Client: The target is the toxin ParE1/3/4 from Gammaproteobacteria: MEYFVKIMPSAQENLEDIIYYIALDSPDRAASFAKDLVASISNTLSTLPEGGAKHKGNIRKISYRGYTAFYRVKKYEKLVEILHFVNLSKPLVNRGIDFERID

The starting nanobody is: QLQLVESGGGLVQAGGSMRLSCAASRNIAGFVMGWHRQAPGKQRELVAKIFRELISYADSVKGRFTISRDNTKNTVYLQMNSLKVEDTAVYYCAALEMTTMDVYWGQGTQVTVSS

Predicted starting complex, target first:
């Protein structure tokens, strides 16, 4: 029973910031990392939607290679909605995301 | 497919200025655009990059080089001021498409700074 994993617009913006940050040294490295990050998290959550740690309310989190995805599971729809990608130890440039207030 | 063509390179005296252009074959709004350079015997290094409002520079060029773009002309610029002999390199334009993660490189333009 696989869940559909959807990257919400807020998470897409976070992903773009991550890609930009990594492209500091090499655009090829940024591209390969972004593909790997999205694929690895999506594959895990499609088969194990409740595998991430609880965060607050119905929000869960899962980490891969220093980045944390915040997501929620809609069981009836068999859907995982990824709301944010963040690096909790290295805040994204020019965003100021307050990770304690992700709801 | 995206094609990138650099122009504006050449010979310049130390302390001089030069502007490089990178003409893209289509709209660049969804791309991280950047300038990289490779000096003889050295690895290619990032000089500057731009995406939307985000601009970043290598430490070695901060305060001397300025990246900008004109989306209506699909063109990215590198204004290089206070040039040093150490800035001598082939300068490459690079583009990373955010939606596909495809990467594109231009063929490069030579910049030579003489003392």
């Amino acid at each position: 029973m696989e869940y559909f994993v959807k990257i919400m617009p807020s998470a897409q913006e976070n992903l773009e910031d991550i890609i930009y940050y990594i492209a500091l040294d090499s655009p090829d490295r940024a591209a390969s990392f972004a593909k790997d990050l999205v694929a690895s998290i999506s594959n895990t959550l499609s088969t194990l939607p409740e595998g991430g740690a609880k965060h607050k309310g119905n929000i869960r989190k899962i980490s891969y290679r220093g980045y944390t995805a915040f997501y929620r599971v809609k069981k009836y729809e068999k859907l995982v909605e990824i709301l944010h990608f963040v690096n909790l130890s290295k805040p994204l440039v020019n965003r100021g995301i307050d990770f304690e207030r992700i709801d | 497919q995206l094609q990138l063509v650099e122009s504006g390179g050449g010979l310049v005296q130390a302390g001089g200025s030069m502007r490089l252009s990178c003409a893209a074959s289509r709209n660049i709004a969804g791309f991280v655009m950047g300038w990289h350079r490779q000096a003889p015997g050295k690895q290619r290094e990032l000089v500057a990059k731009i995406f939307r409002e985000l601009i970043s520079y290598a430490d070695s060029v901060k305060g001397r080089f300025t990246i900008s773009r004109d989306n209506t002309k699909n063109t990215v610029y590198l204004q290089m001021n206070s040039l040093k002999v150490e800035d001598t390199a082939v300068y490459y334009c690079a583009a990373l498409e955010m939606t596909t993660m495809d990467v594109y490189w231009g063929q490069g333009t030579q910049v030579t700074v003489s003392s």

Where do they meet?

Consultant: On a helical face of the toxin. Numbering sequentially along each chain, without an antibody scheme, the nanobody's CDR2 gathers around toxin Y20 and E16, CDR3 covers I19, P27, A31, A34 and K35, and framework residues touch L24 and P27. All structures and outcomes here are computed rather than measured, with each mutation's effect deduced from a model's score for the interface. Every variant is compared with the baseline, the best design so far.

Client: What does I55->V + M101->F + V103->N do?

Consultant: Binder I55 makes a backbone hydrogen bond to toxin Y20, M101 rests on I19, A31, A34 and K35, and V103 touches P27 and D28. The variant is far inferior by the score. The model cannot place it reliably, so the cause is unclear.

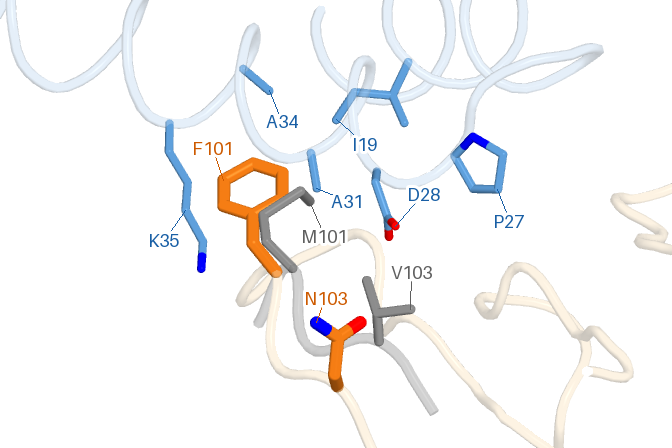
M101->F and V103->N near toxin I19, P27, D28, A31 and K35, with old side chains gray, new ones orange and target residues blue. The close-ups each come from a single predicted structure, whose polar contacts are dashed; only those that persist from model to model count as bonds in the text.

Client: And L54->T + M101->T?

Consultant: Binder L54 lies against toxin Y20 and bonds to it through the backbone, while M101 covers the patch around A31. Predicted binding is reduced, and the pose is uncertain. Two short, polar threonines may bury too little nonpolar surface.

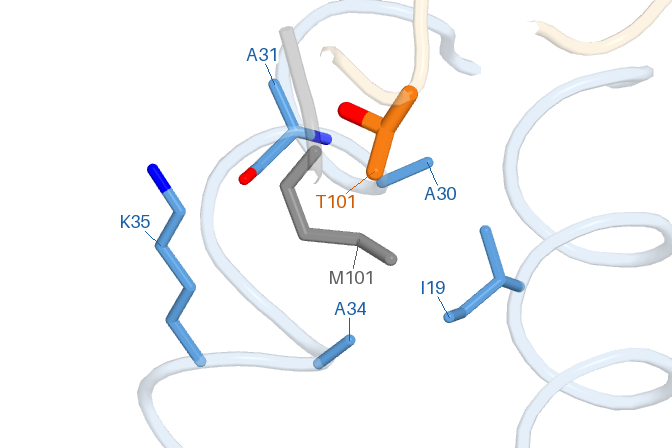
M101->T beside toxin I19, A30, A31, A34 and K35.

Client: How about L54->K + M98->I + M101->L?

Consultant: Binder L54 touches toxin Y20, M98 touches E16 and I19, and M101 spans I19 and the A31 patch. This variant underperforms in silico, with no dependable pose. Branched side chains might fit less well than flexible methionines, though neither replacement is tested alone.

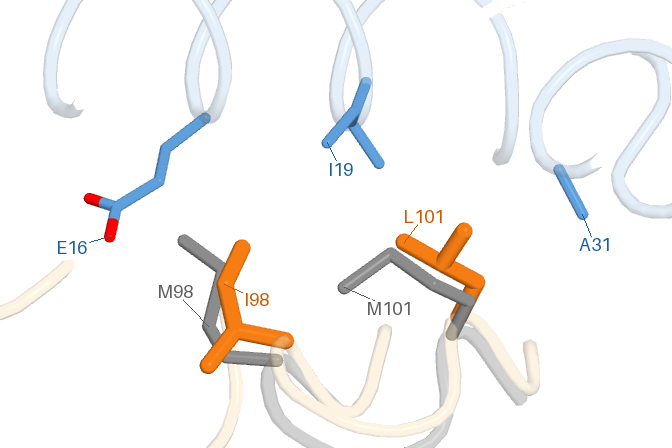
M101->L and M98->I on superimposed binders, with toxin E16, I19 and A31.

Client: What happens with S56->V alone?

Consultant: Binder S56 hydrogen-bonds to toxin Y20 through both backbone and side chain. The mutant is predicted to bind far more weakly. Its placement is unreliable, but valine has no hydroxyl, so losing the side-chain bond is a plausible cause.

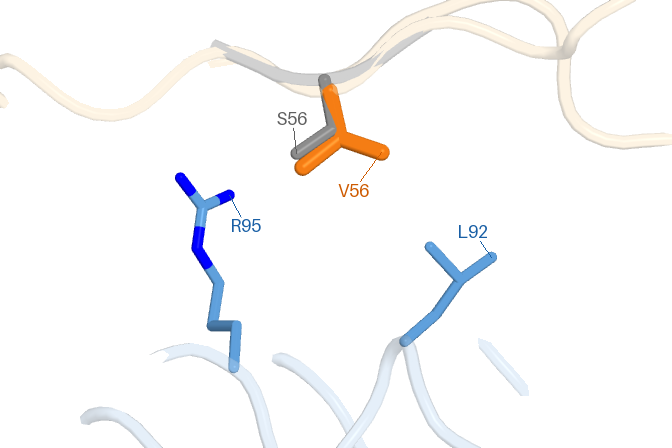
S56->V on superimposed binders, with toxin L92 and R95.

Client: And L54->K by itself?

Consultant: This replaces a leucine lying against toxin Y20. Predicted binding is essentially unchanged, so the starting design remains the baseline. Lysine keeps the packing and backbone bond and adds a salt bridge to toxin D17. Exposed charge pairs often gain little over contact with water, which may apply here.

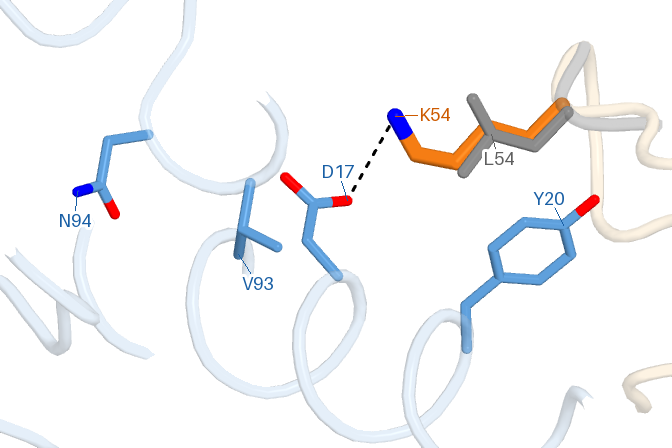
L54->K with toxin D17, Y20, V93 and N94.

Client: What about F51->L?

Consultant: Binder F51 sits against toxin E16 and Y20. The mutation is predicted to be harmful. No trustworthy pose emerges, but leucine probably cannot match the broad, flat surface that the ring offers those residues.

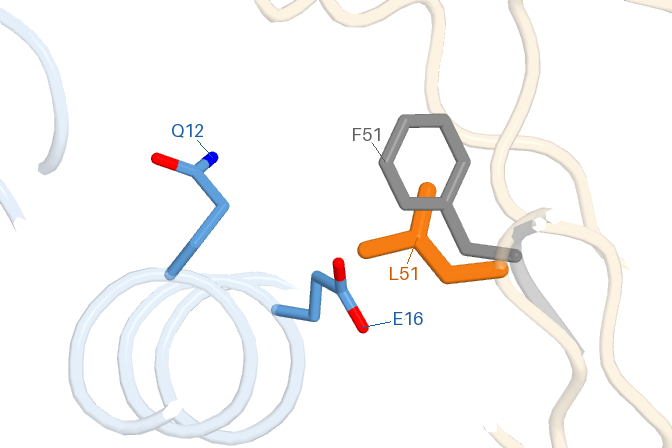
F51->L on superimposed binders, with toxin Q12 and E16.

Client: How does I50->F + L96->W fare?

Consultant: Binder I50 only grazes toxin Y20, whereas L96 nestles among I19, P27 and A31. Predicted binding is greatly reduced, with no settled pose. Tryptophan may be too large for that space, although the phenylalanine could contribute.

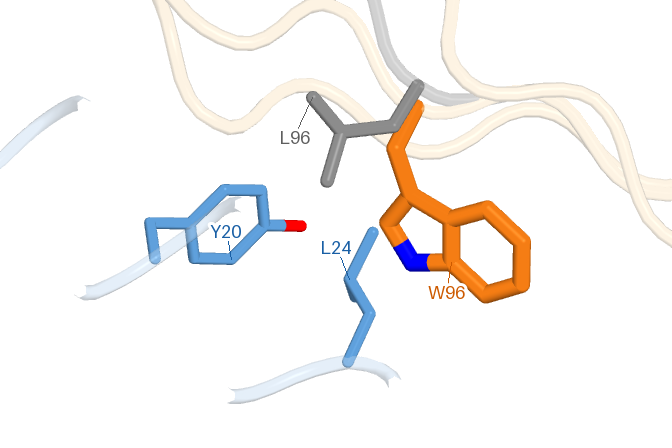
L96->W on superimposed binders, with toxin Y20 and L24.

Client: What does M101->Y do?

Consultant: The methionine touches toxin I19, A31, A34 and K35. Tyrosine is far superior by the score, and this variant becomes the baseline. The ring gives up I19, keeps the others and reaches V38, while binder M98 gains contact with toxin Y20. A rigid ring probably covers this stretch of helix well because the small alanines leave room. The earlier phenylalanine came with other mutations, so it cannot show whether the hydroxyl matters.

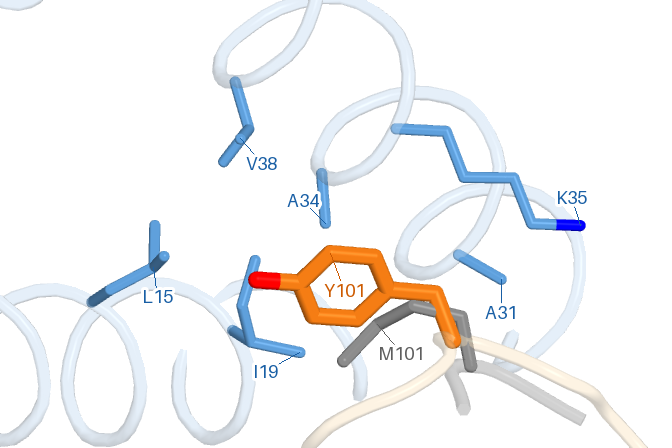
M101->Y with toxin L15, I19, A31, A34, K35 and V38.

Client: And R52->E + L96->Q?

Consultant: Binder R52 forms a salt bridge with toxin E16, and L96 contacts I19, P27, A30 and A31. The pair underperforms badly in silico and cannot be placed with confidence. Repulsion from E16 and a polar amide in a nonpolar spot are both plausible causes.

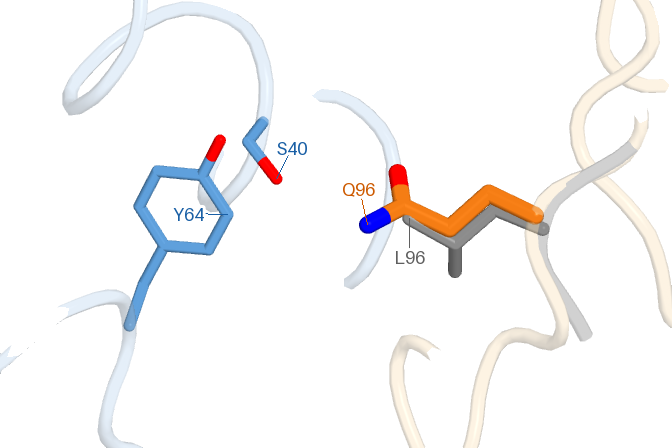
L96->Q on superimposed binders, with toxin S40 and Y64.

Client: What about S56->L + D102->E?

Consultant: Binder S56 hydrogen-bonds to toxin Y20, and D102 pairs with K35. Much weaker binding is predicted, with an uncertain pose. Glutamate preserves the charge, so suspicion falls more on leucine, which, like valine, lacks a polar side chain.

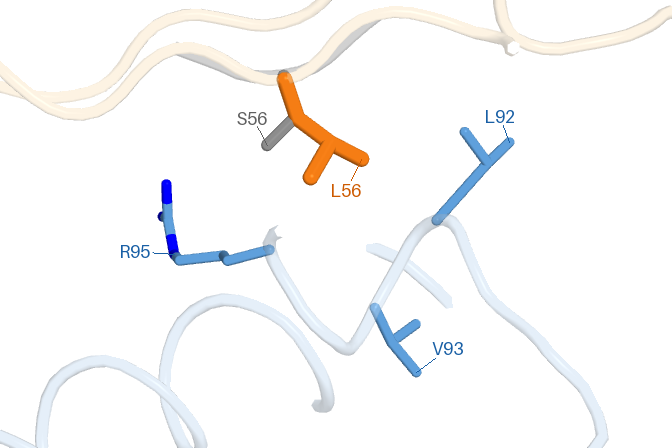
S56->L on superimposed binders, with toxin L92, V93 and R95.

Client: How does F31->Y + V32->I + S56->D compare?

Consultant: Binder F31 has no consistent contact, V32 touches toxin Y20, and S56 bonds to it. Predicted binding is improved, and all three mutations join the baseline. Binder Y31 still has no steady partner, I32 extends to toxin I19, and D56 keeps the hydrogen bonds while also pressing against Y20. Binder M98 loses its Y20 contact. Fuller packing with the polar bond preserved may explain the gain, but no mutation can be credited alone.

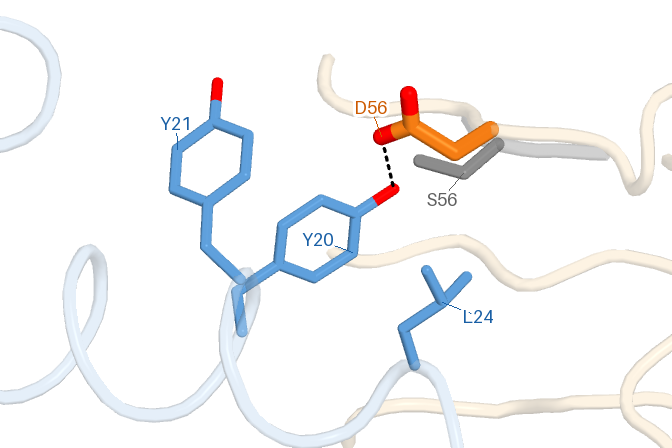
S56->D with toxin Y20, Y21 and L24.

Client: And I32->A + R52->S + L54->K?

Consultant: Binder I32 covers toxin I19 and Y20, R52 pairs with E16, and L54 lies on Y20. By the score, this is far inferior. The nanobody adopts a different pose, where A32 only brushes toxin Y20, S52 has no stable partner and K54 grazes P9. Since L54->K appears harmless in the starting design, the two shortened side chains are likelier causes.

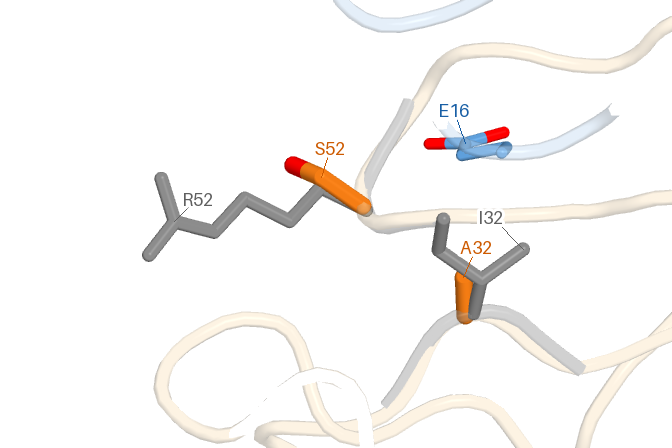
I32->A and R52->S on superimposed binders, with toxin E16.

Client: What happens with I32->V + L96->Y?

Consultant: Binder I32 touches toxin I19 and Y20, and L96 touches I19, P27 and A31. The combination is predicted to be very harmful. Y96 keeps those contacts and adds a hydrogen bond to the toxin A31 backbone, while V32 loses I19. Binder Y101 regains I19, but M98 loses a backbone bond to toxin Q12 and V103 leaves D28. The larger ring may displace CDR3, though these contacts hardly explain so large a drop.

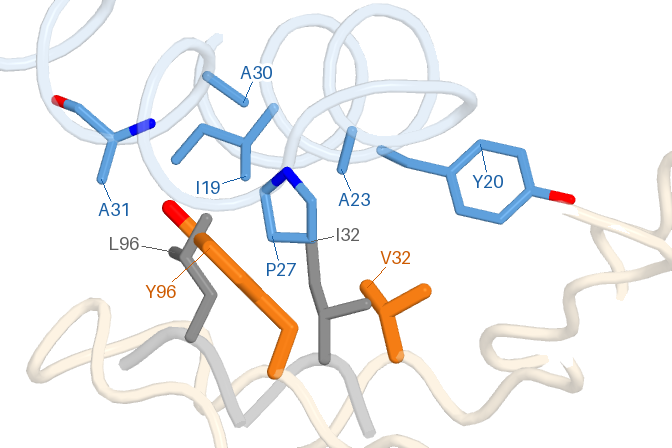
L96->Y and I32->V with toxin I19, Y20, P27 and A31.

Client: What about K49->L + I50->N?

Consultant: Binder K49 hydrogen-bonds to toxin Y20 and lies against Y20 and L24, while I50 scarcely reaches Y20. This variant is predicted to bind more tightly and becomes the baseline. L49 loses the side-chain bond, keeps the backbone one and contacts toxin Y20, A23 and L24, while N50 stays marginal. Binder D56 gains toxin L24 and Y101 gains I19, although L54 and I55 lose their backbone bonds to Y20. Leucine may suit this nonpolar patch better than a charged lysine, but its effect is not isolated.

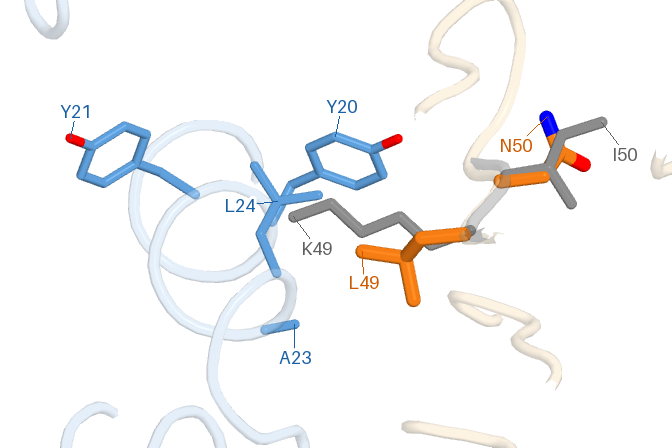
K49->L and I50->N with toxin Y20, Y21, A23 and L24.

Client: How does N50->F + L96->M fare?

Consultant: Binder N50 skims toxin Y20, and L96 sits among I19, P27, A30 and A31. The result is inferior by the score. F50 remains peripheral, and M96 loses P27 and A30, suggesting that leucine's branched shape fills this space better.

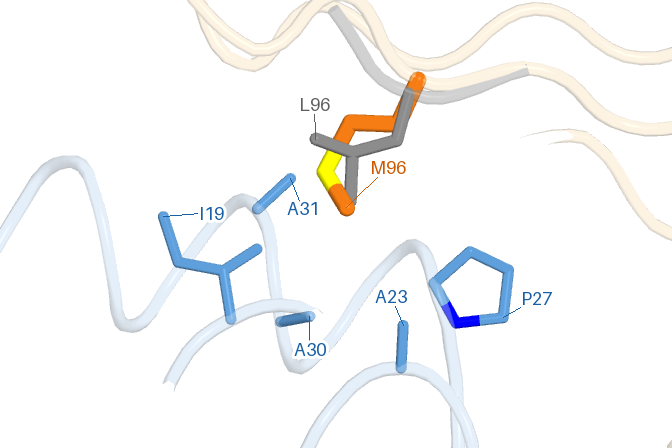
L96->M with toxin I19, A23, P27, A30 and A31.

Client: And L54->V + M98->H?

Consultant: Binder L54 touches toxin Y20, while M98 touches E16 and I19 and makes a backbone bond to Q12. The pair is predicted to be harmless but no real help, so the baseline stays. V54 still meets Y20, and H98 trades its I19 contact for a hydrogen bond to E16. Binder L96 loses toxin P27 and A30, and D102 loses its salt bridge to K35. The gain and losses may roughly cancel.

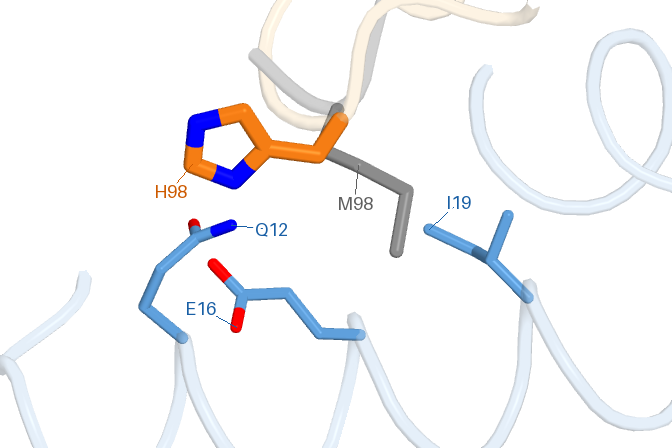
M98->H with toxin Q12, E16 and I19.

Client: What does F51->V + D56->Y do?

Consultant: Binder F51 rests on toxin E16 and Y20, and D56 bonds to Y20 while touching it and L24. Predicted binding is reduced. V51 loses E16, and Y56 keeps only its backbone bond and the L24 contact. Binder R52 and L54 pick up toxin D17, while L49, L96 and Y101 each shed a contact. Losing the ring at 51 and the side-chain bond at 56 probably both matter, as the earlier single mutations suggest.

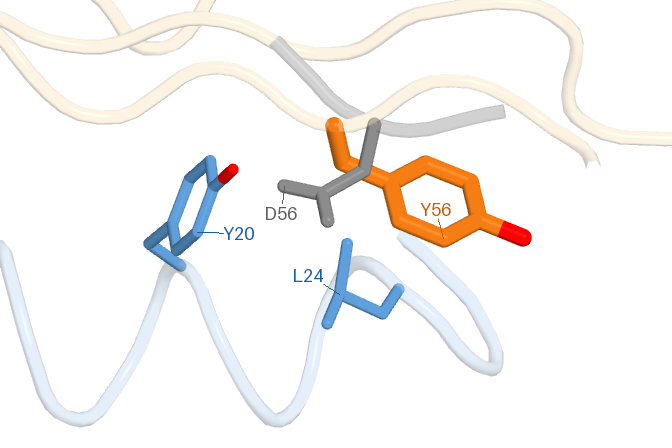
D56->Y with toxin Y20 and L24.

Client: How about Y101->K + D102->A + V103->T?

Consultant: Binder Y101 covers toxin I19, A31, A34, K35 and V38, D102 pairs with K35, and V103 touches P27 and D28. The variant severely underperforms in silico, leaving no reliable pose. Removing the ring and the acid while adding a positive charge near toxin K35 could all contribute.

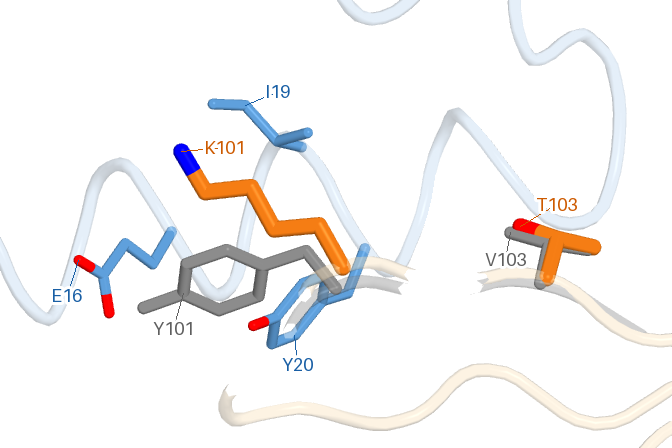
Y101->K and V103->T on superimposed binders, with toxin E16, I19 and Y20.

Client: Which design ranks highest overall?

Consultant: The one carrying F31->Y + V32->I + K49->L + I50->N + S56->D + M101->Y. It is far superior to the start by the score, and its interface is confidently predicted. Its sequence is: QLQLVESGGGLVQAGGSMRLSCAASRNIAGYIMGWHRQAPGKQRELVALNFRELIDYADSVKGRFTISRDNTKNTVYLQMNSLKVEDTAVYYCAALEMTTYDVYWGQGTQVTVSS

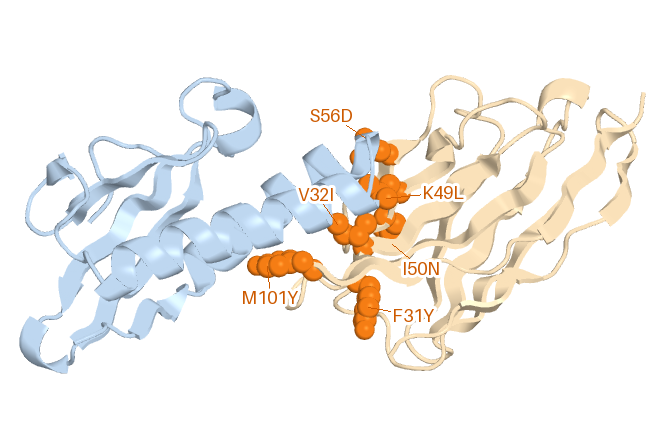
The whole final complex, with the toxin pale blue, the nanobody pale orange and side chains that differ from the start as orange spheres.

Client: So what does this target want from a binder?

Consultant: The predictions favor close packing on the toxin's nonpolar surface, with polar partners at specific points. The clearest gain is tyrosine at binder position 101, lying along toxin A31, A34, K35 and V38. Around toxin Y20, they favor phenylalanine at 51 and a small hydrogen-bonding residue, serine or aspartate, at 56. Binder I32, L49 and L96 supply aliphatic cover for toxin I19, A23, L24 and P27, while binder R52 and D102 complement E16 and K35, though the evidence for these comes from combined mutations.

Binder position 54 is more forgiving, and an extra salt bridge there brings no clear predicted benefit. The predictions argue against valine, leucine or tyrosine at 56 and smaller aliphatic residues at 51. Less certainly, they disfavor replacing L96, shrinking 32, or removing the charges that face toxin E16 and K35.